Scientist: A tryptophan sits in a helix at this site on glutathione S-transferase, among both oily and charged neighbours.

The target's sequence is MTILYGNGQSRSFRALWALEEANMRYEYKHVDLGLGGEGSAPDKKYLSLNSQGKVPVLTDGDLVLTESAAILNYIAALKPSSHLVPENDPALRARYDQISFFVLSELEQPLWTSGKHRFALPEKVRVLAVLDTAHWDLARQ

The starting minibinder is REEFREIVRKFKEKVREIKKRGEKDPFKVLKELAFEWFEEGDYDDFFSFFALAKLIIKELLFQ

Folding the sequences together gives this model.
Amino acid sequence: MTILYGNGQSRSFRALWALEEANMRYEYKHVDLGLGGEGSAPDKKYLSLNSQGKVPVLTDGDLVLTESAAILNYIAALKPSSHLVPENDPALRARYDQISFFVLSELEQPLWTSGKHRFALPEKVRVLAVLDTAHWDLARQ
Amino acid sequence: REEFREIVRKFKEKVREIKKRGEKDPFKVLKELAFEWFEEGDYDDFFSFFALAKLIIKELLFQ
């Protein structure tokens, strides 16, 4: 049975999107992200699945998988008819991976850094000068 | 579940808009999209960027 642990305001959306695009059966379990207590990300039961207390986590039998991009690739392998990831064509898969890694490492990082310092972090820990660095990093890509 | 499907519909519409611009280089398209999101600064949309990016990659590489 495939279970996705997630929160709608997180990278869990990528995994959820992949499950829906692949038309897979799954159970969704909501994880609260900032509070202690049962069913939350700091909860010790959840930390046993992901020691960093982050979402998403996918479980499938004994498999416990983190990283939304890895989860997407796993879903694509289970449902090749979804065409989420090129299969059986190494050159096309390599180009898919090339672009995917570029997005994750070069585009996402400045975007998330900007979002953290504009909106997500408590105001007292925001550093506005970081926005200039993030903008410069994004522009030179 | 209905909110999720609405988001997916919006992504597919964005992909069609990008295709109408005629740019075929996925690196350039994705960089432009990232700049748009950086400039708008919309926190609620940051987490969906990768789903949109994956749709763009699929569209440009598979067809």
């Amino acid at each position: 049975m495939t279970i996705l642990y997630g929160n709608g305001q997180s990278r869990s959306f990528r995994a959820l999107w992949a499950l829906e695009e692949a038309n897979m059966r799954y159970e969704y379990k909501h994880v609260d992200l900032g509070l202690g207590g049962e069913g939350s990300a700091p909860d010790k039961k959840y930390l046993s699945l992901n020691s960093q207390g982050k979402v998403p986590v996918l479980t499938d039998g004994d498999l416990v998988l983190t990283e939304s991009a890895a989860i997407l690739n796993y879903i694509a392998a289970l449902k090749p008819s979804s065409h989420l990831v090129p299969e059986n064509d190494p050159a096309l898969r390599a180009r898919y991976d090339q672009i995917s890694f570029f997005v994750l490492s070069e585009l996402e990082q400045p975007l998330w850094t900007s979002g953290k310092h504009r909106f997500a972090l408590p105001e007292k820990v925001r550093v506005l000068a970081v926005l200039d660095t993030a903008h410069w990093d994004l522009a030179r890509q | 579940r209905e909110e999720f499907r609405e988001i997916v519909r919006k992504f597919k519409e964005k992909v069609r808009e990008i295709k109408k611009r005629g740019e075929k280089d996925p690196f350039k398209v994705l960089k432009e999209l990232a700049f748009e999101w950086f400039e708008e600064g919309d926190y609620d949309d940051f987490f969906s960027f990768f789903a949109l990016a994956k749709l763009i990659i699929k569209e440009l590489l598979f067809q």

How do they meet?

Colleague: That tryptophan, target W17, and nearby F13 touch the binder's first and third helices. The second helix lies along target I99, V103, L111 and L138. Every structure and outcome here is computed, not measured. Each round edits the reference, meaning the best binder so far.

Scientist: Could F35M+F47L+F49L boost predicted binding?

Colleague: No, it likely stays level, so the reference stands. In helix 2, M35 keeps the phenylalanine's target partners, H135, L138 and A139. In helix 3, L47 leaves target W112 but gains a backbone hydrogen bond to R14, while L49 trades target L111 for V103. These hydrophobic swaps may roughly balance.

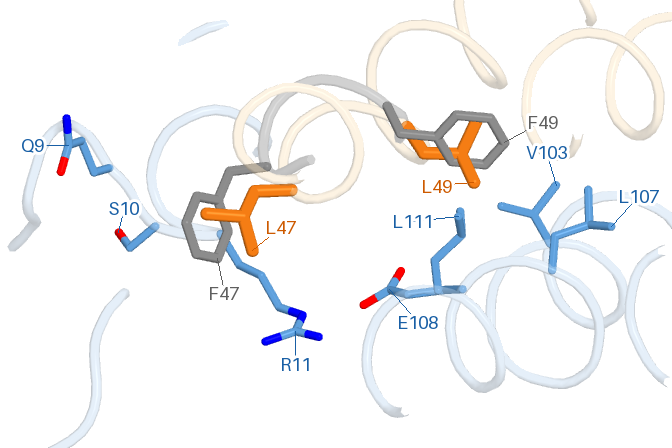
F47L and F49L near target Q9, S10 and L107, with old side chains gray, new ones orange and target residues blue. Only one of the repeated predictions is pictured each time, with dashes for its possible hydrogen bonds; the text goes by what most predictions agree on, which may be fewer bonds.

Scientist: Does K31D+K54L reduce predicted affinity?

Colleague: Yes, it does. Binder K31 hydrogen-bonds to the target backbone at A139 and Q141, and K54, in helix 3, to target Y96 and S100. Losing those donors may matter, but the variant cannot be placed reliably.

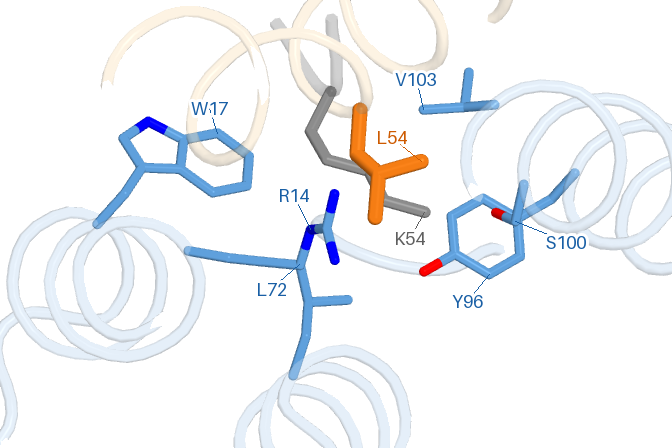
K54L beside target W17, Y96 and S100.

Scientist: F4P+D44E would impair recognition of the target. True?

Colleague: Not true; recognition is predicted to improve, making this the reference. In helix 1, F4 touches target F13, L16, W17 and E20, whereas proline keeps only L16. Binder F11 now reaches target W17, and position 44 grazes target Q9 either way. The helix may settle differently, though the contacts don't clearly explain the gain.

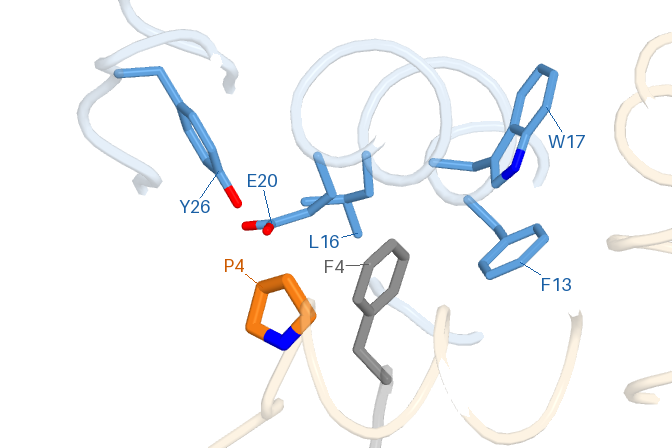
F4P near target F13, L16, W17 and E20.

Scientist: Could F27P+F38Q+F49M strengthen modelled binding?

Colleague: No, it likely weakens it. In helix 2, F27 rests against target Q98, I99 and F102, and F38 against a patch including L111 and L138. Binder F49 also meets target L111. Removing these rings or putting proline into the helix could hurt, but no dependable arrangement emerges to examine.

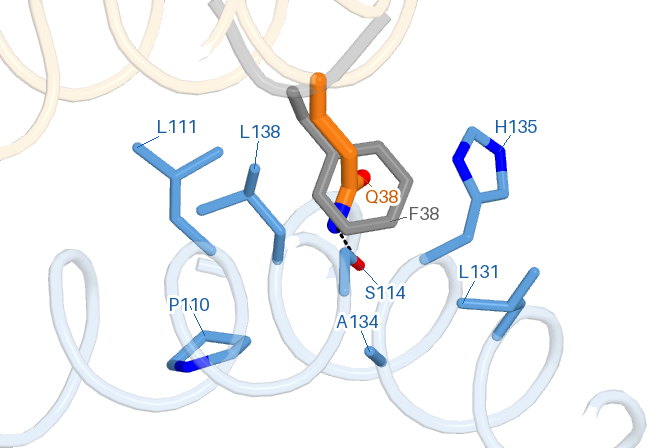
F38Q among target L111, H135 and L138.

Scientist: Does W37T+F46Y+F50Y lower predicted affinity?

Colleague: No, it raises it greatly, and all three edits carry forward. Binder Y46 leaves target W112 for G115 and F119, and hydrogen-bonds to S114 and R118. Binder Y50 leaves target A69 and L104 for W112, with backbone hydrogen bonds involving R14 and L111. Binder T37 sits against target L111, which the tryptophan only brushes. Hydroxyls plausibly let the rings satisfy polar groups while still packing, though no edit is isolated.

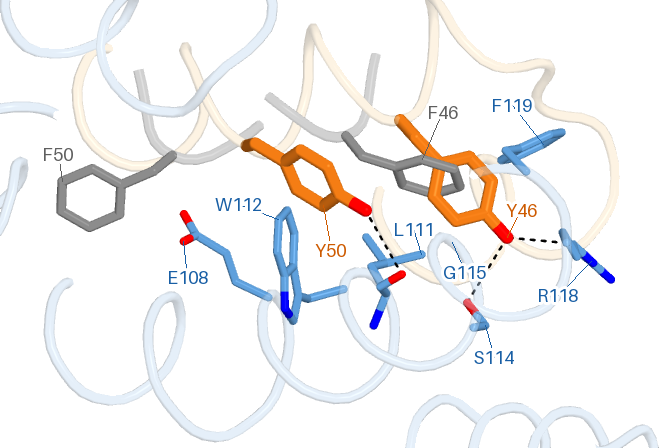
F46Y and F50Y near target L111, W112, S114 and R118.

Scientist: F27W+F49R would impair recognition. True?

Colleague: True, and the predicted loss is large, with no trustworthy placement. Binder F49 lies against target L107, E108 and L111, where arginine may bury a charge between leucines despite the nearby glutamate. Tryptophan at 27 might also crowd target I99 and F102.

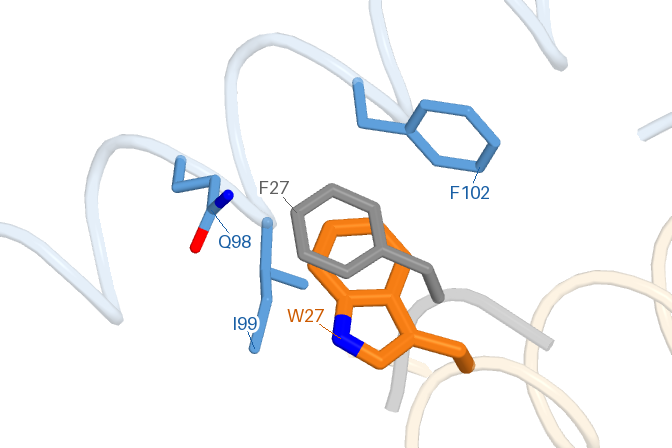
F27W beside target Q98, I99 and F102.

Scientist: Could P4L+F47K+K54E boost predicted binding?

Colleague: No, it likely reduces it sharply. Binder K54 hydrogen-bonds to target N73, Y96 and S100. Glutamate keeps only the Y96 bond, although it gains a salt bridge with target R14. Binder K47 loses target S10, and L4 trades target W17 for F13 and L16. The pocket around 54 may prefer a donor, but the other edits could share the blame.

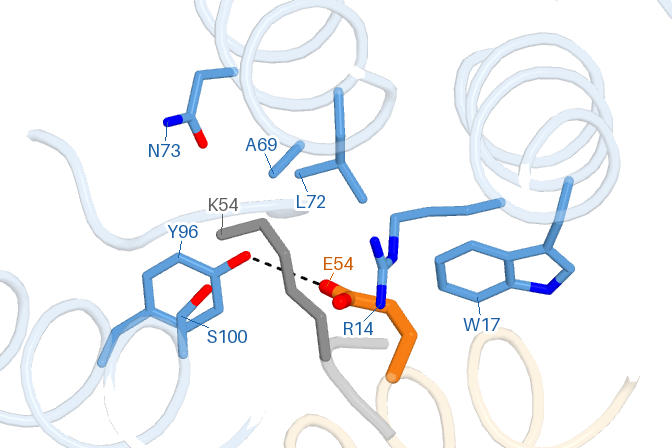
K54E among target R14, N73, Y96 and S100.

Scientist: Does T37L+F62W reduce computed affinity?

Colleague: Yes, it does. Position 37 touches target L111 either way. In the binder's terminal loop, W62 spreads beyond target L92 onto V85, P86 and Y96, while binder K31 and F38 lose packing against target L107 and R118. Extra contact at the tail may come at the expense of helix 2.

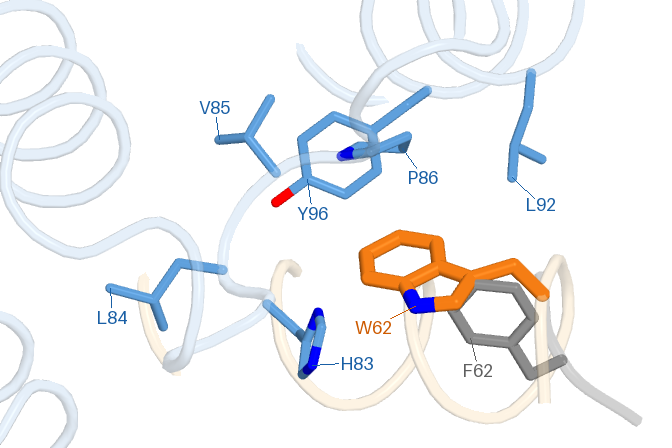
F62W near target V85, P86, L92 and Y96.

Scientist: K54R+L55Y+L61K would impair recognition. True?

Colleague: Not true; predicted recognition improves, and this becomes the reference. Binder R54 retains hydrogen bonds to target N73 and Y96, loses S100 and adds packing against W17. Binder Y55 keeps target W17 and exchanges L72 and L84 for E21. In the tail, K61 gives up leucine's target contacts. Flat guanidinium and aromatic groups may suit the tryptophan, though the credit belongs to the set.

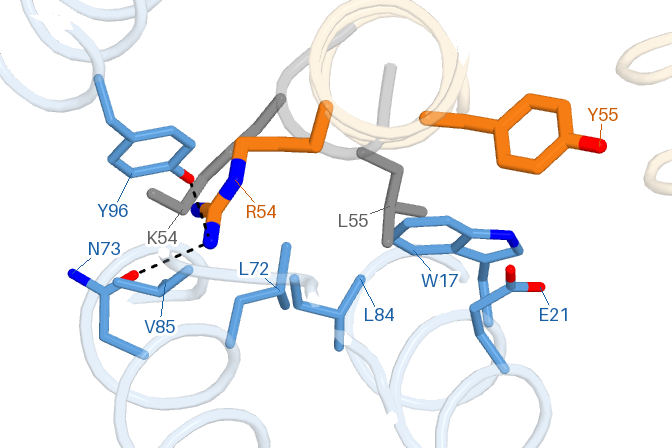
K54R and L55Y around target W17, E21, N73 and Y96.

Scientist: Could S48H+L52V+K61L tighten modelled binding?

Colleague: No, it likely loosens it. Binder L61 regains target L92, R95, Y96 and I99, H48 touches target F13 as serine does, and position 52 still has no lasting partner. However, binder F47, Y50 and Y55 lose target F13, L72 and E21 respectively, suggesting that helix 3 sits less well.

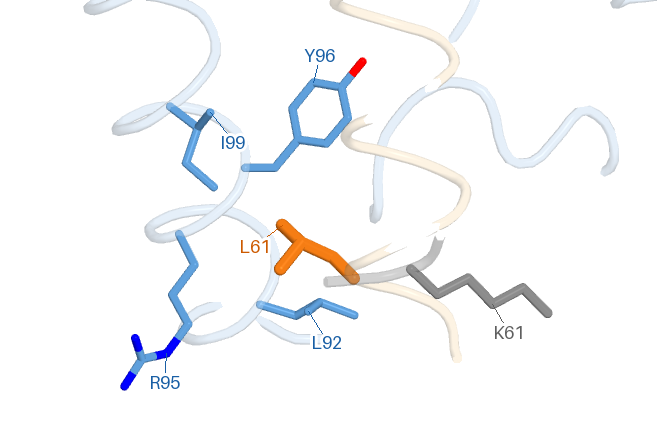
K61L beside target L92, R95, Y96 and I99.

Scientist: Does F35L+F38E+F47H reduce predicted affinity?

Colleague: No, it leaves it about as is, and the reference stays. Binder L35 keeps only target L138, while E38 loses target S114 but hydrogen-bonds to H135. Binder H47 preserves most of the phenylalanine's contacts, dropping target Q9 and bonding to the S10 backbone. Gains and losses may cancel.

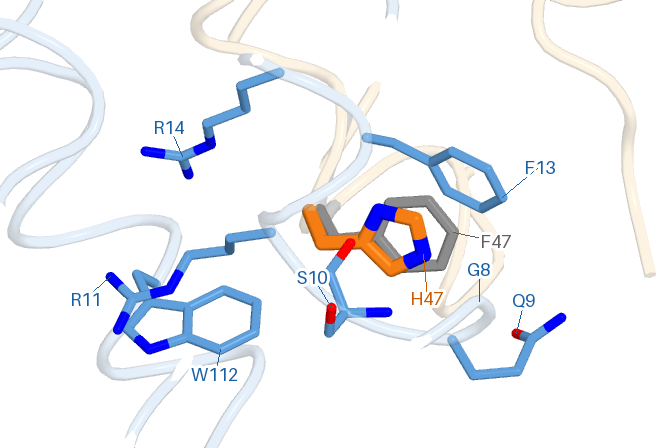
F47H near target S10, F13, R14 and W112.

Scientist: F47H+S48H+F62I would impair recognition. True?

Colleague: True, recognition is expected to suffer. Binder H47 bonds to the backbone of target Q9 but loses R11 and F13. Binder H48 stays on target F13, and I62 rests on target I99, which phenylalanine only skims. Adjacent histidines may fit this patch poorly.

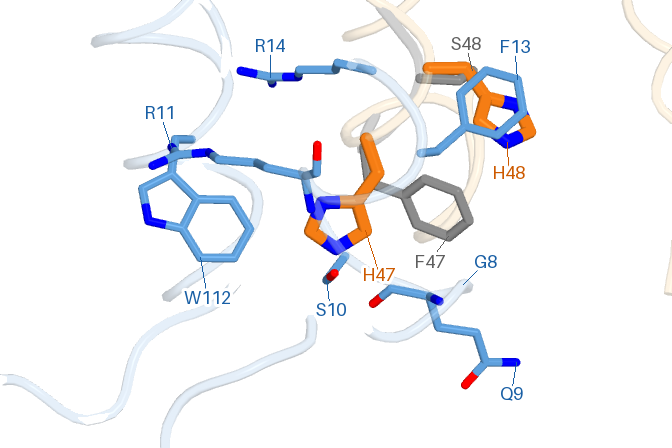
F47H and S48H beside target Q9, R11 and F13.

Scientist: Could F35L+F38E alone boost predicted binding?

Colleague: Yes, it likely does, giving a new reference. Binder L35 releases target H135 but keeps L138 and A139. Binder E38 hydrogen-bonds to that histidine while still lying against target L111 and L138, so a polar partner may suit H135. Since the same pair with F47H only breaks even, histidine at 47 appears to cancel the benefit.

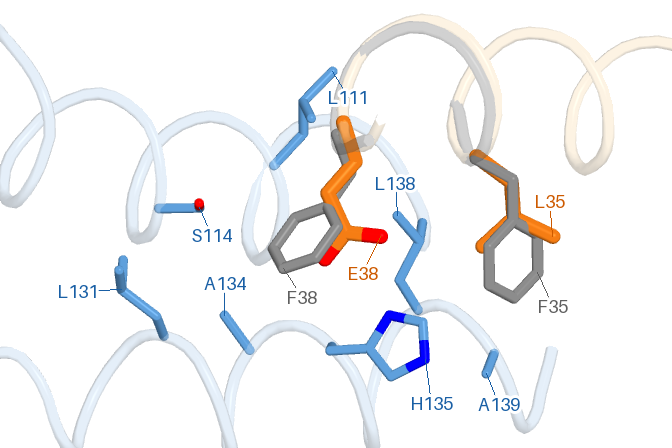
F38E and F35L near target L111, H135, L138 and A139.

Scientist: Does F47H+L52V lower computed affinity?

Colleague: Yes, it lowers it. Binder H47 again swaps packing against target Q9 for a bond to the S10 backbone. Position 52 stays off the interface, and binder A51 loses target F13. This fits a preference for phenylalanine's nonpolar ring, although valine, a weaker helix former, may contribute.

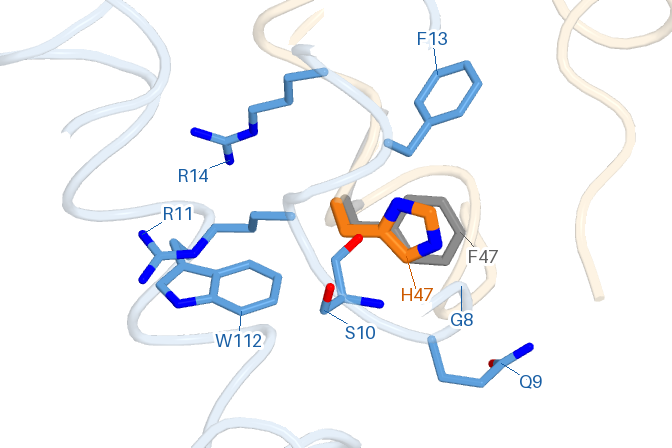
F47H among target Q9, S10, F13 and W112.

Scientist: I7V+F47Y+F49M would impair recognition. True?

Colleague: True, predicted recognition falls steeply. Binder V7 keeps target F13, but Y47 loses target W112, and M49 retains target L111 while losing V103, L107 and E108. Binder Y43 also shifts from target Q9 and W112 to L111 and S114. Thinner packing along helix 3 is a plausible cause.

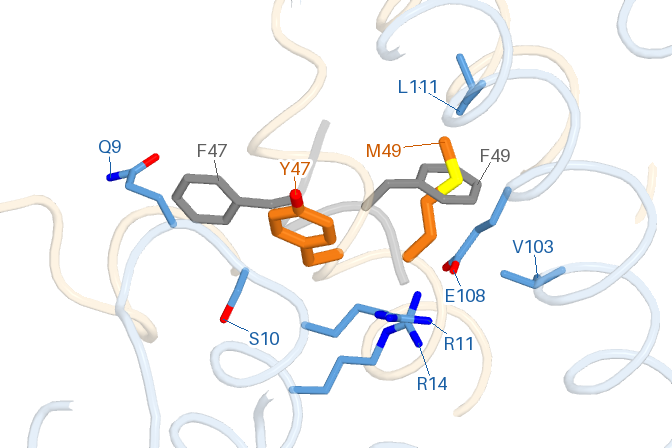
F47Y and F49M near target Q9, R14, V103 and L111.

Scientist: Could F27L+F47Y+A51G strengthen modelled binding?

Colleague: No, it likely weakens it. Here Y47 keeps all the phenylalanine's partners, but L27 loses target Q98. Binder A51 nestles against target F13, R14 and W17, whereas glycine hardly reaches the latter two. Removing that methyl may leave a gap and loosen the helix.

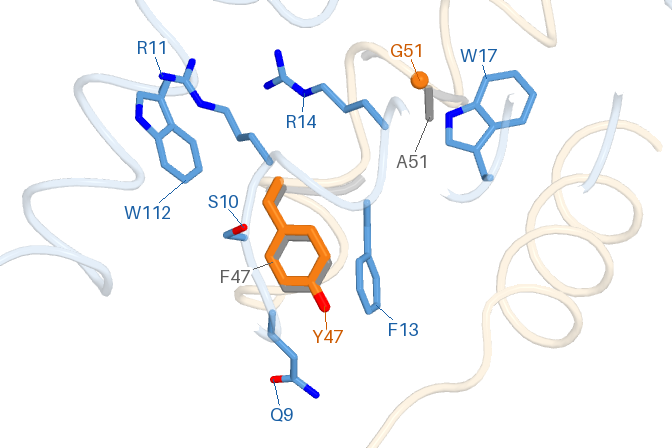
F47Y and A51G beside target F13, R14, W17 and W112.

Scientist: Does V8I+E39K reduce predicted affinity?

Colleague: No, it stays about level, so the reference holds. In helix 1, I8 makes fuller contact with target W17 than valine does, while binder F47 loses its backbone hydrogen bond to target R14. Position 39, in helix 2, has no persistent target partner with either charge, which may explain the tolerance.

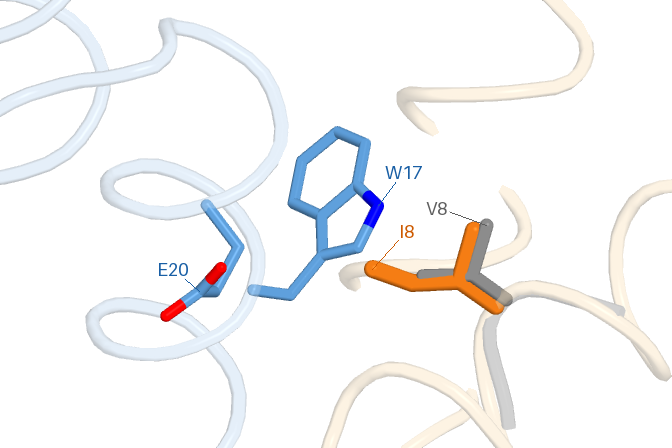
V8I near target W17 and E20.

Scientist: Which design is best overall?

Colleague: The one carrying F4P+F35L+W37T+F38E+D44E+F46Y+F50Y+K54R+L55Y+L61K. It is predicted to bind far better than the start, with a confidently modelled interface.

Its sequence is REEPREIVRKFKEKVREIKKRGEKDPFKVLKELALETEEEGDYEDYFSFYALARYIIKELKFQ

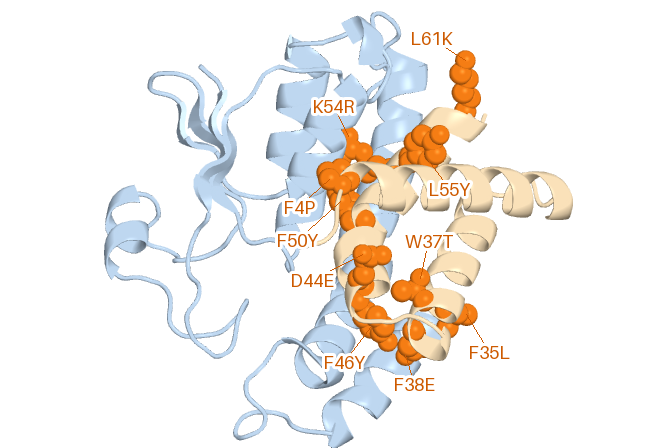
The final complex, with the target pale blue, the binder pale orange and side chains differing from the start as orange spheres.

Scientist: So what does this target want from a binder?

Colleague: The predictions favor an aromatic-rich third helix. Phenylalanine suits 47, against the target's Q9 loop, F13 and W112, and also 49, against target V103, L107 and L111. Tyrosines are favored at 46, bonding to target R118, and at 50, which ends up against target R14, L72 and L104. Around target W17, they favor a small alanine at 51, tyrosine at 55 and a long, positive donor at 54 that reaches target N73 and Y96.

On helix 2, they favor F27 against target I99 and F102, threonine at 37 against target L111, and leucine at 35 paired with glutamate at 38 near target H135 and L138. Most of these preferences come from grouped edits, so they are safest as combinations.

The predictions argue against histidine at 47 and, less directly, against leucine or glutamate at 54, positive charge at 47 or 49, methionine at 49, glycine at 51 and replacing F27. Added tail contacts appear not to be worth any loss of packing along the helices.